# Fitting a nanobody to a Bacillus carrier domain

A protein surface that mixes hydrocarbon, charges and exposed backbone poses a chemical problem: a binder must cover the greasy patches without stranding polar groups away from water. Here that surface belongs to a carrier domain-containing protein from Bacillus, and the binder is a nanobody with three variable loops, CDR1 to CDR3. All structures and outcomes below are computed, not measured.

Target sequence: MTMDATPYDRFIKTIAFFSFINQNVTYINLLERSRGMNELTLTEVEEKIVQLVMNKLSLNEQPGRDDSLKALGLNSVQIVSFVISLEDTFHIAFEDEELHPDHFRTLDRLFTLVKNKLTKTL

Starting nanobody: QVKLQESGGGLVQPGGSLRLSCASSVPTFEFYGMGWYRQAPGKQRELVAGIIGQFFTVYADSVKGRFTISRDDAKNTVFLQMNSLTTEDTAVYYCNANLAGGGSGSRYWGQGTQVTVSS

Predicted starting complex, target first:
């Protein structure tokens, strides 16, 4: 064994955790081929979140930051698939504790959730 | 033991350039999100730039078009090219390595490097 036990154990746990995100190599290659979405400012992160919400809920107009997303059609079942879309788009992986329903009540709360997770990931 | 070591900071005139480097000893460097944060006196630490994989990057609005983050996975190193510097960029710059979804033991910080922009 040429690896010290602590870094090796962390490496194995890291690999198991990443299996949820995607095959690492394939996912990275798809990102390298994406157009126009590989480089974002924090403001552009918000704009992308709005696009994902409008697509998910088939909206023609952007909601206000404090509008109820539940009233616009985002129910608990749809939140599950929406989380997957967020994770794919921003290359993040939410813990179960981070997915409190309050985070999905409005765009403003959703912006905060995603930005906080991005800074934890970065 | 994991270490992150920043270098490349210093004193520069407005309009000048600096390139920060951060050498890392994390295992499997390619699976870490890498970031540069900064903290000016009296302010909270803020994300300046982050990179996931080779090409997914996020920037603070204030540095758009002036700063470029990149990484060399073969050398376990992340860089921040800083151009068109202004006095507003004066801060301690910190390198950060983070494994997505990991616990507190999966996030590492460097000790920081001072960048001072002054005429």
């Amino acid at each position: 064994m040429t690896m010290d036990a602590t870094p090796y154990d962390r490496f194995i746990k890291t690999i198991a955790f990443f299996s949820f995100i995607n095959q690492n190599v394939t996912y990275i290659n798809l990102l390298e081929r994406s157009r126009g979405m590989n480089e974002l400012t924090l403001t552009e992160v918000e704009e992308k979140i709005v696009q994902l919400v409008m697509n998910k809920l088939s909206l023609n107009e952007q909601p206000g930051r404090d509008d109820s997303l539940k009233a616009l059609g985002l129910n608990s079942v749809q939140i599950v698939s929406f989380v997957i879309s967020l994770e794919d788009t921003f290359h993040i992986a939410f813990e179960d504790e981070e997915l409190h329903p309050d985070h999905f009540r409005t765009l403003d709360r959703l912006f905060t959730l995603v930005k906080n997770k991005l800074t934890k990931t970065l | 033991q994991v270490k992150l070591q920043e270098s490349g900071g210093g004193l520069v005139q407005p309009g000048g350039s600096l390139r920060l480097s951060c050498a890392s000893s994390v295992p499997t460097f390619e699976f870490y999100g890498m970031g540069w944060y900064r903290q000016a006196p009296g302010k909270q630490r803020e994300l300046v730039a982050g990179i996931i994989g080779q090409f997914f990057t996020v920037y603070a609005d204030s540095v758009k078009g002036r700063f470029t983050i990149s990484r060399d996975d073969a050398k376990n190193t992340v860089f921040l090219q800083m151009n068109s510097l202004t006095t507003e960029d004066t801060a301690v710059y910190y390198c950060n390595a983070n494994l997505a979804g990991g616990g507190s033991g999966s996030r590492y910080w460097g000790q920081g490097t001072q960048v001072t922009v002054s005429s």

Numbering runs sequentially along each chain, not by an antibody scheme. Each trial alters the baseline, the best design so far. The first baseline is the starting nanobody, which cannot be placed reliably on the target.

## Trial 1

Does G102S favour binding or disfavour it? Neither, the prediction suggests. The new CDR3 serine only grazes target E95, which seems too little to anchor the binder. The baseline stays.

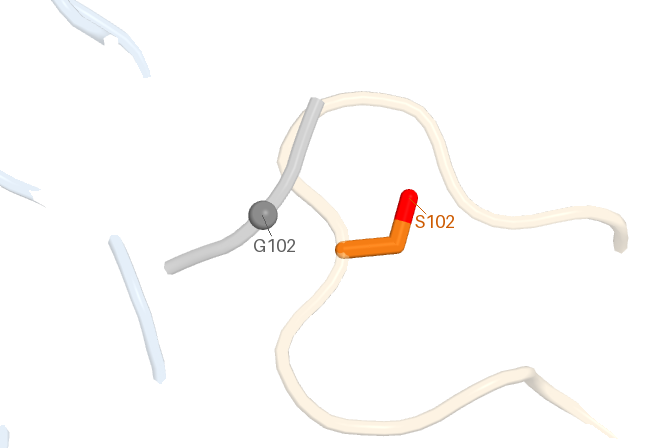
G102S, with no target residue near enough to draw; close-ups show old side chains in gray, new ones in orange and target residues in blue. Only one of the repeated predictions is pictured each time, with dashes for its possible hydrogen bonds; only those that persist from model to model count as bonds in the text.

## Trial 2

Does G33S loosen the binder's hold on the target? No, the predicted hold becomes firmer, and this is the new baseline. The CDR1 serine lightly touches target T121 and L122, at the end of the chain. So faint a contact hardly explains the gain; replacing a flexible glycine may steady the loop.

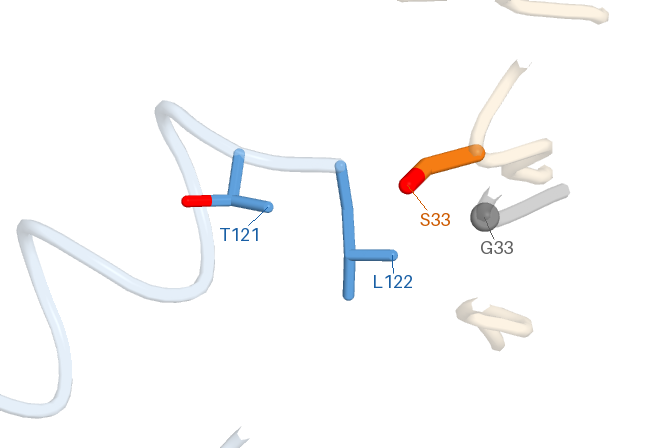
G33S beside target T121 and L122.

## Trial 3

If the binder carried G53N+F56L+V58L, would it bind more strongly? No, predicted binding stays about the same, so the baseline stands.

In CDR2, N53 adds a hydrogen bond to the backbone of target H91. L56 keeps phenylalanine's contacts with target N38, L40 and F90 but loses H91, while L58 reaches beyond target L42 to L40 and T41. Elsewhere, binder R107 loses its bond to the backbone of target T119. Gains and losses may cancel.

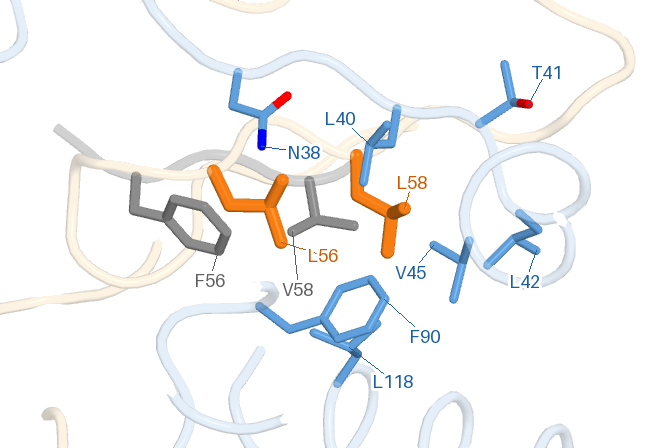
F56L+V58L among target N38, L40, T41, L42 and F90.

## Trial 4

Does F56L+T57I+G101R affect binding? It seems to: predicted binding improves, and all three changes enter the baseline.

In CDR2, L56 again rests against target N38, L40 and F90. I57 gives up threonine's additional hydrogen bond to the target N38 backbone, but keeps the backbone pairing with N38 and L40 and lies against M37 and E39. R101 in CDR3 only brushes the target. The binder resettles, bringing its I51 onto target M37 and its F55 onto target H91. Better cover for the greasy methionine is a plausible reason, though no single change can take the credit.

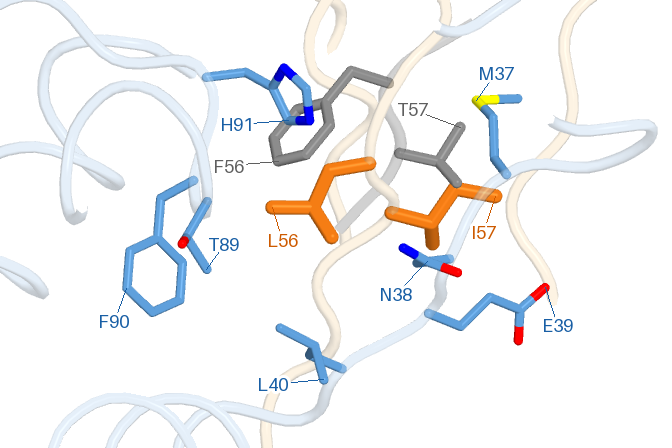
F56L+T57I with target M37, N38, E39, L40 and F90.

## Trial 5

Would F31H+L56E+R101K count as affinity maturation? No, predicted affinity erodes sharply, and the baseline stays.

The binder no longer has a dependable position on the target. F31 in CDR1 and R101 in CDR3 made only glancing contacts, so suspicion falls on L56E. It puts a carboxylate where leucine met target L40 and F90, and burying charge against hydrocarbon is costly.

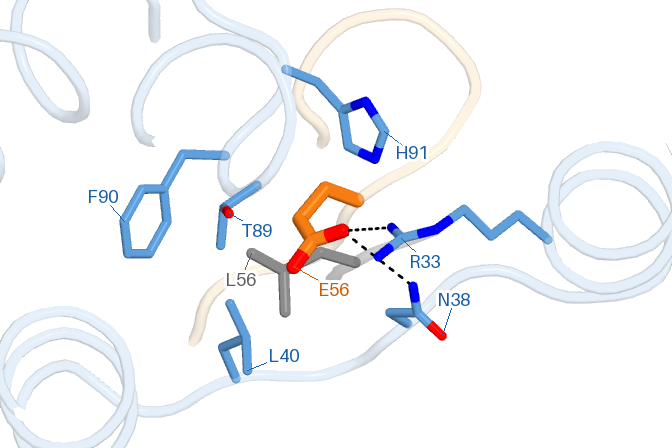
L56E near target N38, L40 and F90.

## Trial 6

Is I51W bad news for binding? Yes, predicted binding suffers badly, so isoleucine stays.

Both side chains touch target M37 from the start of CDR2. With tryptophan, binder I52 trades target H91 for L118, and binder F55 gains a backbone bond to target N38. These contacts do not explain the loss; the bulky ring may strain the loop.

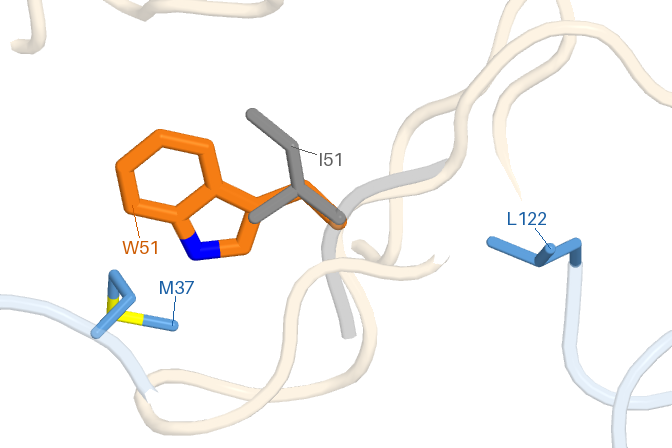
I51W with target M37 and L122.

## Trial 7

Does F31I+G53S help binding or hinder it? It greatly hinders predicted binding, and is dropped.

In CDR1, I31 loses phenylalanine's faint touch on target Y27. In CDR2, S53 finds no lasting partner, just like the glycine before it. The binder moves, and its I52 leaves target T121. These small differences say little about why the loss is so large, or which change causes it.

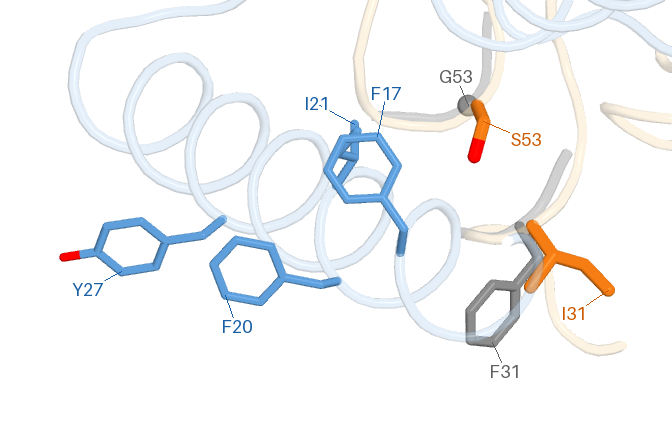
F31I+G53S with target F17, F20, I21 and Y27.

## Trial 8

Does F31L+F55K+R107K reduce the binder's hold? Yes, the predicted hold is weaker, and the baseline is unchanged.

L31 loses the light contact with target Y27. In CDR2, K55 keeps target H91 and bonds to the backbones of N29 and N38, but gives up the ring's contacts with Y27 and L30. In CDR3, K107 retains arginine's bonds to the backbones of target T119 and L122. New hydrogen bonds need not mean a better design, and the changes cannot be separated here.

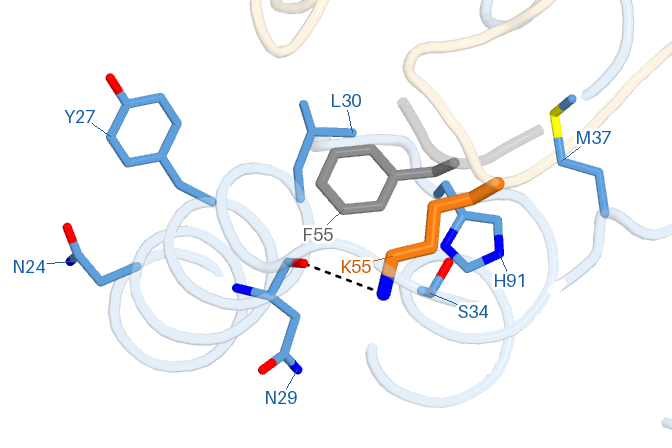
F55K with target Y27, N29, L30 and H91.

## Trial 9

With G53N+Q54N+F55K, would binding get stronger? Yes, it is predicted to, and this CDR2 trio joins the baseline.

N53 bonds to the backbone of target H91, where glycine had no partner. N54 lies against target R33, whereas glutamine skimmed L31 and M37. K55 keeps H91 but leaves Y27 and L30. As the binder repositions, its I52 trades target T121 for L118 and its N96 bonds to the target L122 backbone, although its R71 comes near the like-charged target R33. G53N and F55K have each appeared without a gain, so context seems to matter.

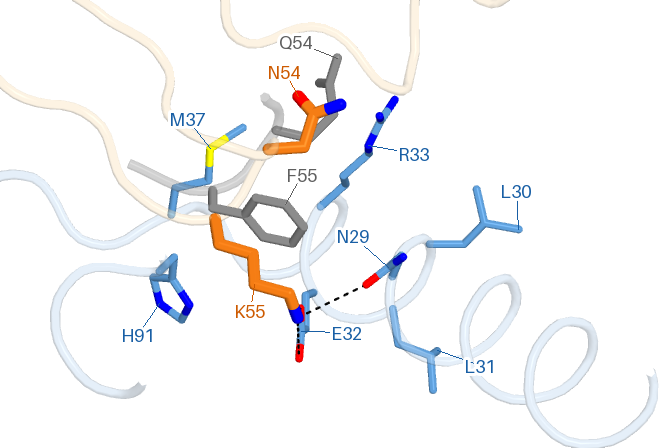
Q54N+F55K with target L30, L31, R33, M37 and H91.

## Trial 10

Does T28L+S33A+N54Q make a difference to binding? It seems to: predicted binding weakens greatly, and the baseline holds.

Position 28 in CDR1 has no stable contact either way, and A33 sits more closely against target T121 and L122 than serine does. Q54 leaves target R33 and merely grazes S34 and M37. The binder shifts, losing the bond from its N53 to target H91 and the contact of its I52 with target L118. Undoing that CDR2 arrangement may be the cost.

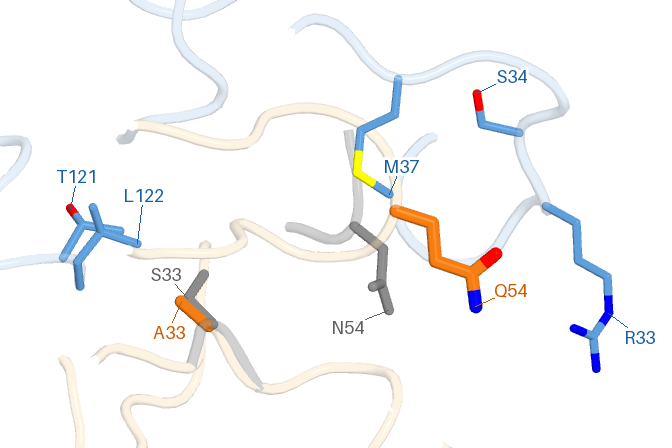
S33A+N54Q with target R33, S34, M37, T121 and L122, the old binder overlaid on the new pose.

## Trial 11

Would S33L mature the binder's affinity? No, predicted affinity falls steeply, so serine remains.

Leucine might seem a good match for target L122, yet it loses even serine's light contact. The binder moves, and both its framework L47 and its I52 lose L122. The likely lesson is that position 33 has room only for a small side chain.

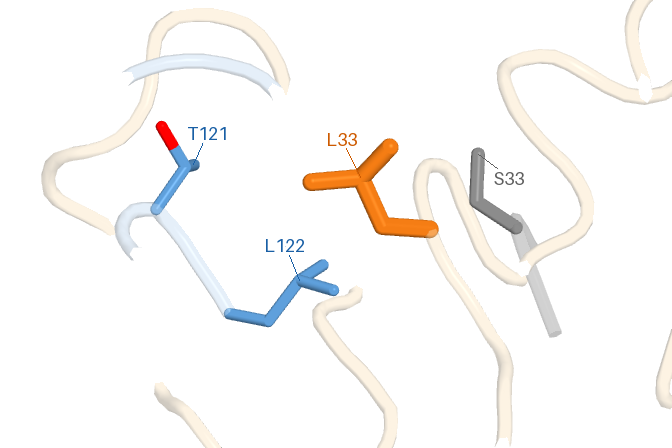
S33L beside target T121 and L122.

## Trial 12

Is Y59F bad for binding? No, it is predicted to be neutral, and the baseline keeps tyrosine. Either ring at this CDR2 position rests on target E39, while the backbone pairs with target L40 and L42. The hydroxyl appears dispensable.

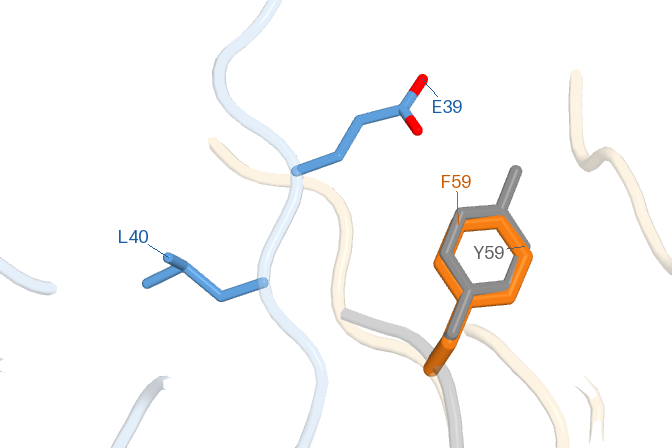
Y59F with target E39 and L40.

## Trial 13

Is binding favoured or disfavoured by N54H+K55H+L56N? It is strongly disfavoured in the prediction, and the baseline stays.

No trustworthy binding arrangement remains. The replaced CDR2 residues met target R33, H91 and the patch around L40 and F90, respectively. A polar amide at 56 probably suits that patch poorly, as with glutamate, but the histidines may share the blame.

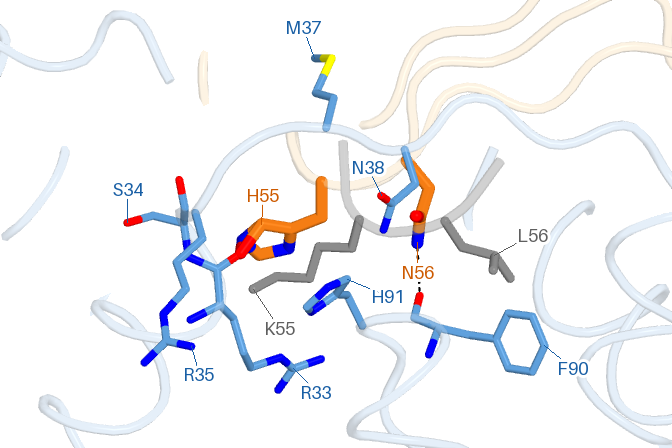
K55H+L56N near target R33, N38, F90 and H91.

## Trial 14

Does G50F+K55T+L56Y weaken the hold on the target? Yes, the predicted hold is greatly reduced, and none of these is kept.

Again the binder cannot be placed with confidence. In CDR2, F50 adds a ring where glycine just touched target L122, so crowding is plausible. T55 shortens the side chain that met target H91. Phenylalanine was tolerated at 56, so any trouble from tyrosine may lie in its hydroxyl.

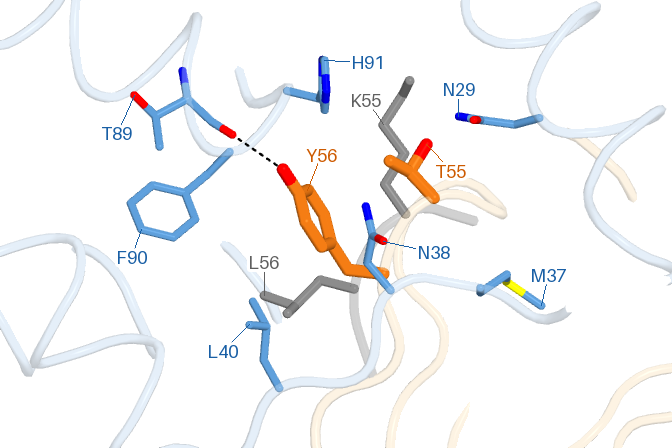
K55T+L56Y near target N38, L40, F90 and H91.

## Trial 15

Would the binder bind more strongly with V58L+R107K? Yes, predicted binding strengthens, making this the baseline.

Valine at 58 reached only target L42, whereas the longer leucine meets L40, L42 and L118, a good hydrophobic match. In CDR3, K107 keeps the bond to the target L122 backbone but loses the one to T119. Binder R71 also moves clear of target R33, while binder Y37 leaves target L122. The leucine cluster is an appealing explanation, but neither change is tested alone, and V58L brought no net gain in trial 3.

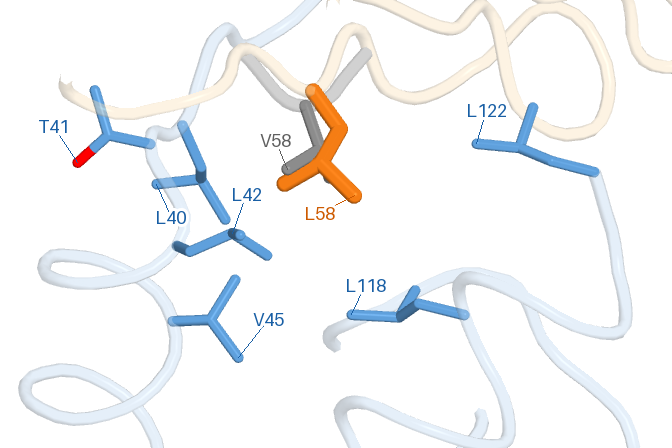
V58L among target L40, L42 and L118.

## Trial 16

Does E30S+N54E+S106R alter binding? It appears to: predicted binding drops sharply, and the baseline is retained.

Binder E30 in CDR1 and N54 in CDR2 both brushed target R33. Neither replacement does, so E54 forms no salt bridge there despite its charge. R106 in CDR3 finds no partner, and binder S33 loses its contact with target L122. Such modest losses only partly explain the fall.

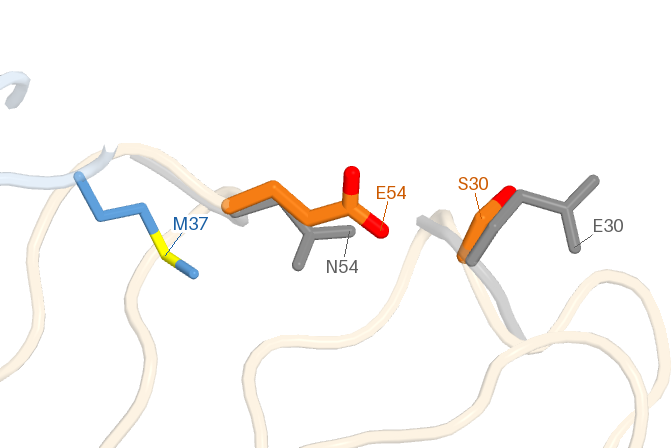
E30S+N54E with target M37, the old binder overlaid on the new pose.

## Trial 17

Is T28I+F31I+Y32K an affinity-maturing step? Yes, predicted affinity rises, and all three are carried forward.

None of these CDR1 positions holds a lasting target contact, before or after. The differences appear in CDR3: binder G102 and K107 gain hydrogen bonds to target K117 and the K120 backbone respectively, while binder N98 stops leaning on target T121. The effect is presumably indirect, through loop shape. F31I, part of a large loss in trial 7, is evidently tolerable in this setting.

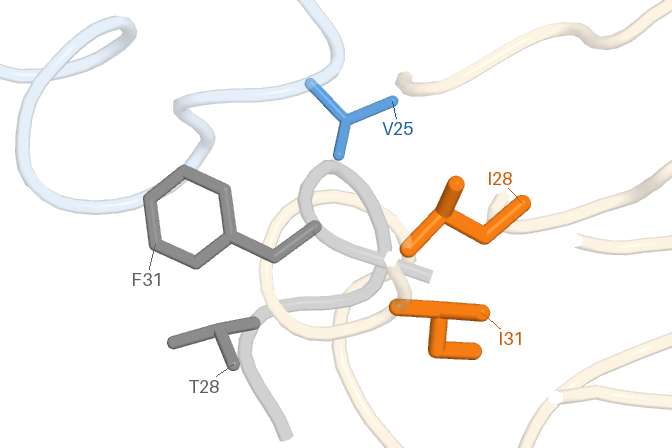
T28I+F31I with target V25, the old binder overlaid on the new pose.

## Trial 18

Does S106R spell trouble for binding? No, predicted binding is about the same, and the baseline stays. Neither side chain at this CDR3 position engages the target. This suggests that the loss in trial 16 owes more to the other changes.

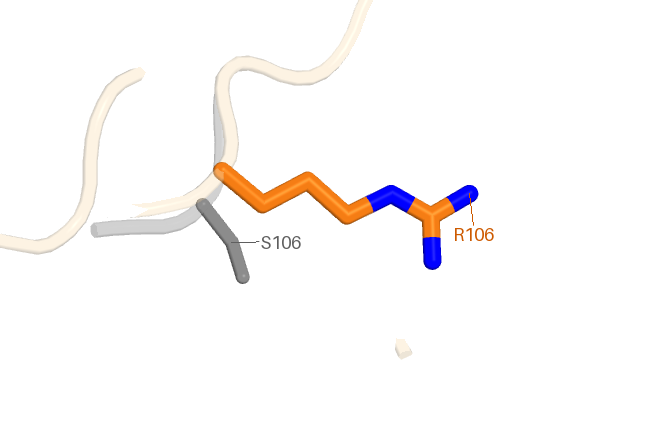
S106R, with no target residue near enough to draw.

## What this target wants

The best design is the baseline from trial 17. It has a confidently modelled interface and is predicted to bind far better than the start.

Final nanobody: QVKLQESGGGLVQPGGSLRLSCASSVPIFEIKSMGWYRQAPGKQRELVAGIINNKLILYADSVKGRFTISRDDAKNTVFLQMNSLTTEDTAVYYCNANLARGGSGSKYWGQGTQVTVSS

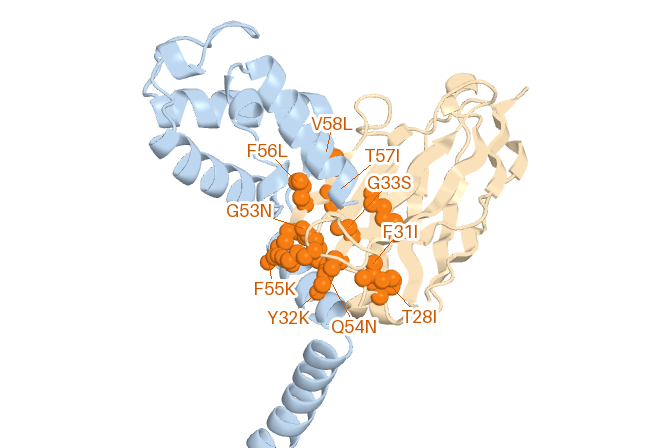
The final complex, with the target in pale blue, the binder in pale orange and side chains that differ from the start as orange spheres.

The predictions favour an interface built on CDR2. The backbone of binder I57 and Y59 pairs with target N38, L40 and L42. Around it, aliphatic side chains cover the target's hydrocarbon: binder I51 and I57 on M37, L56 on L40 and F90, L58 on L40, L42 and L118, and I52 on L118 and L122. Either tyrosine or phenylalanine serves at 59.

Polar groups complete the fit. The favoured N53, N54 and K55 arrive as a set, with N53 bonding to the backbone of target H91. Framework D61 bonds to target T41 and T43, and framework K64 forms a salt bridge with target E44, though neither is varied. Binder N98, G102 and K107 hydrogen-bond to the end of the target chain, beside a small serine at binder 33.

The clearest things to avoid are leucine at 33 and tryptophan at 51, each predicted to be very harmful on its own. From grouped changes, with less certainty, the predictions also discourage polar or charged side chains at 56, a ring at 50 and replacing N54.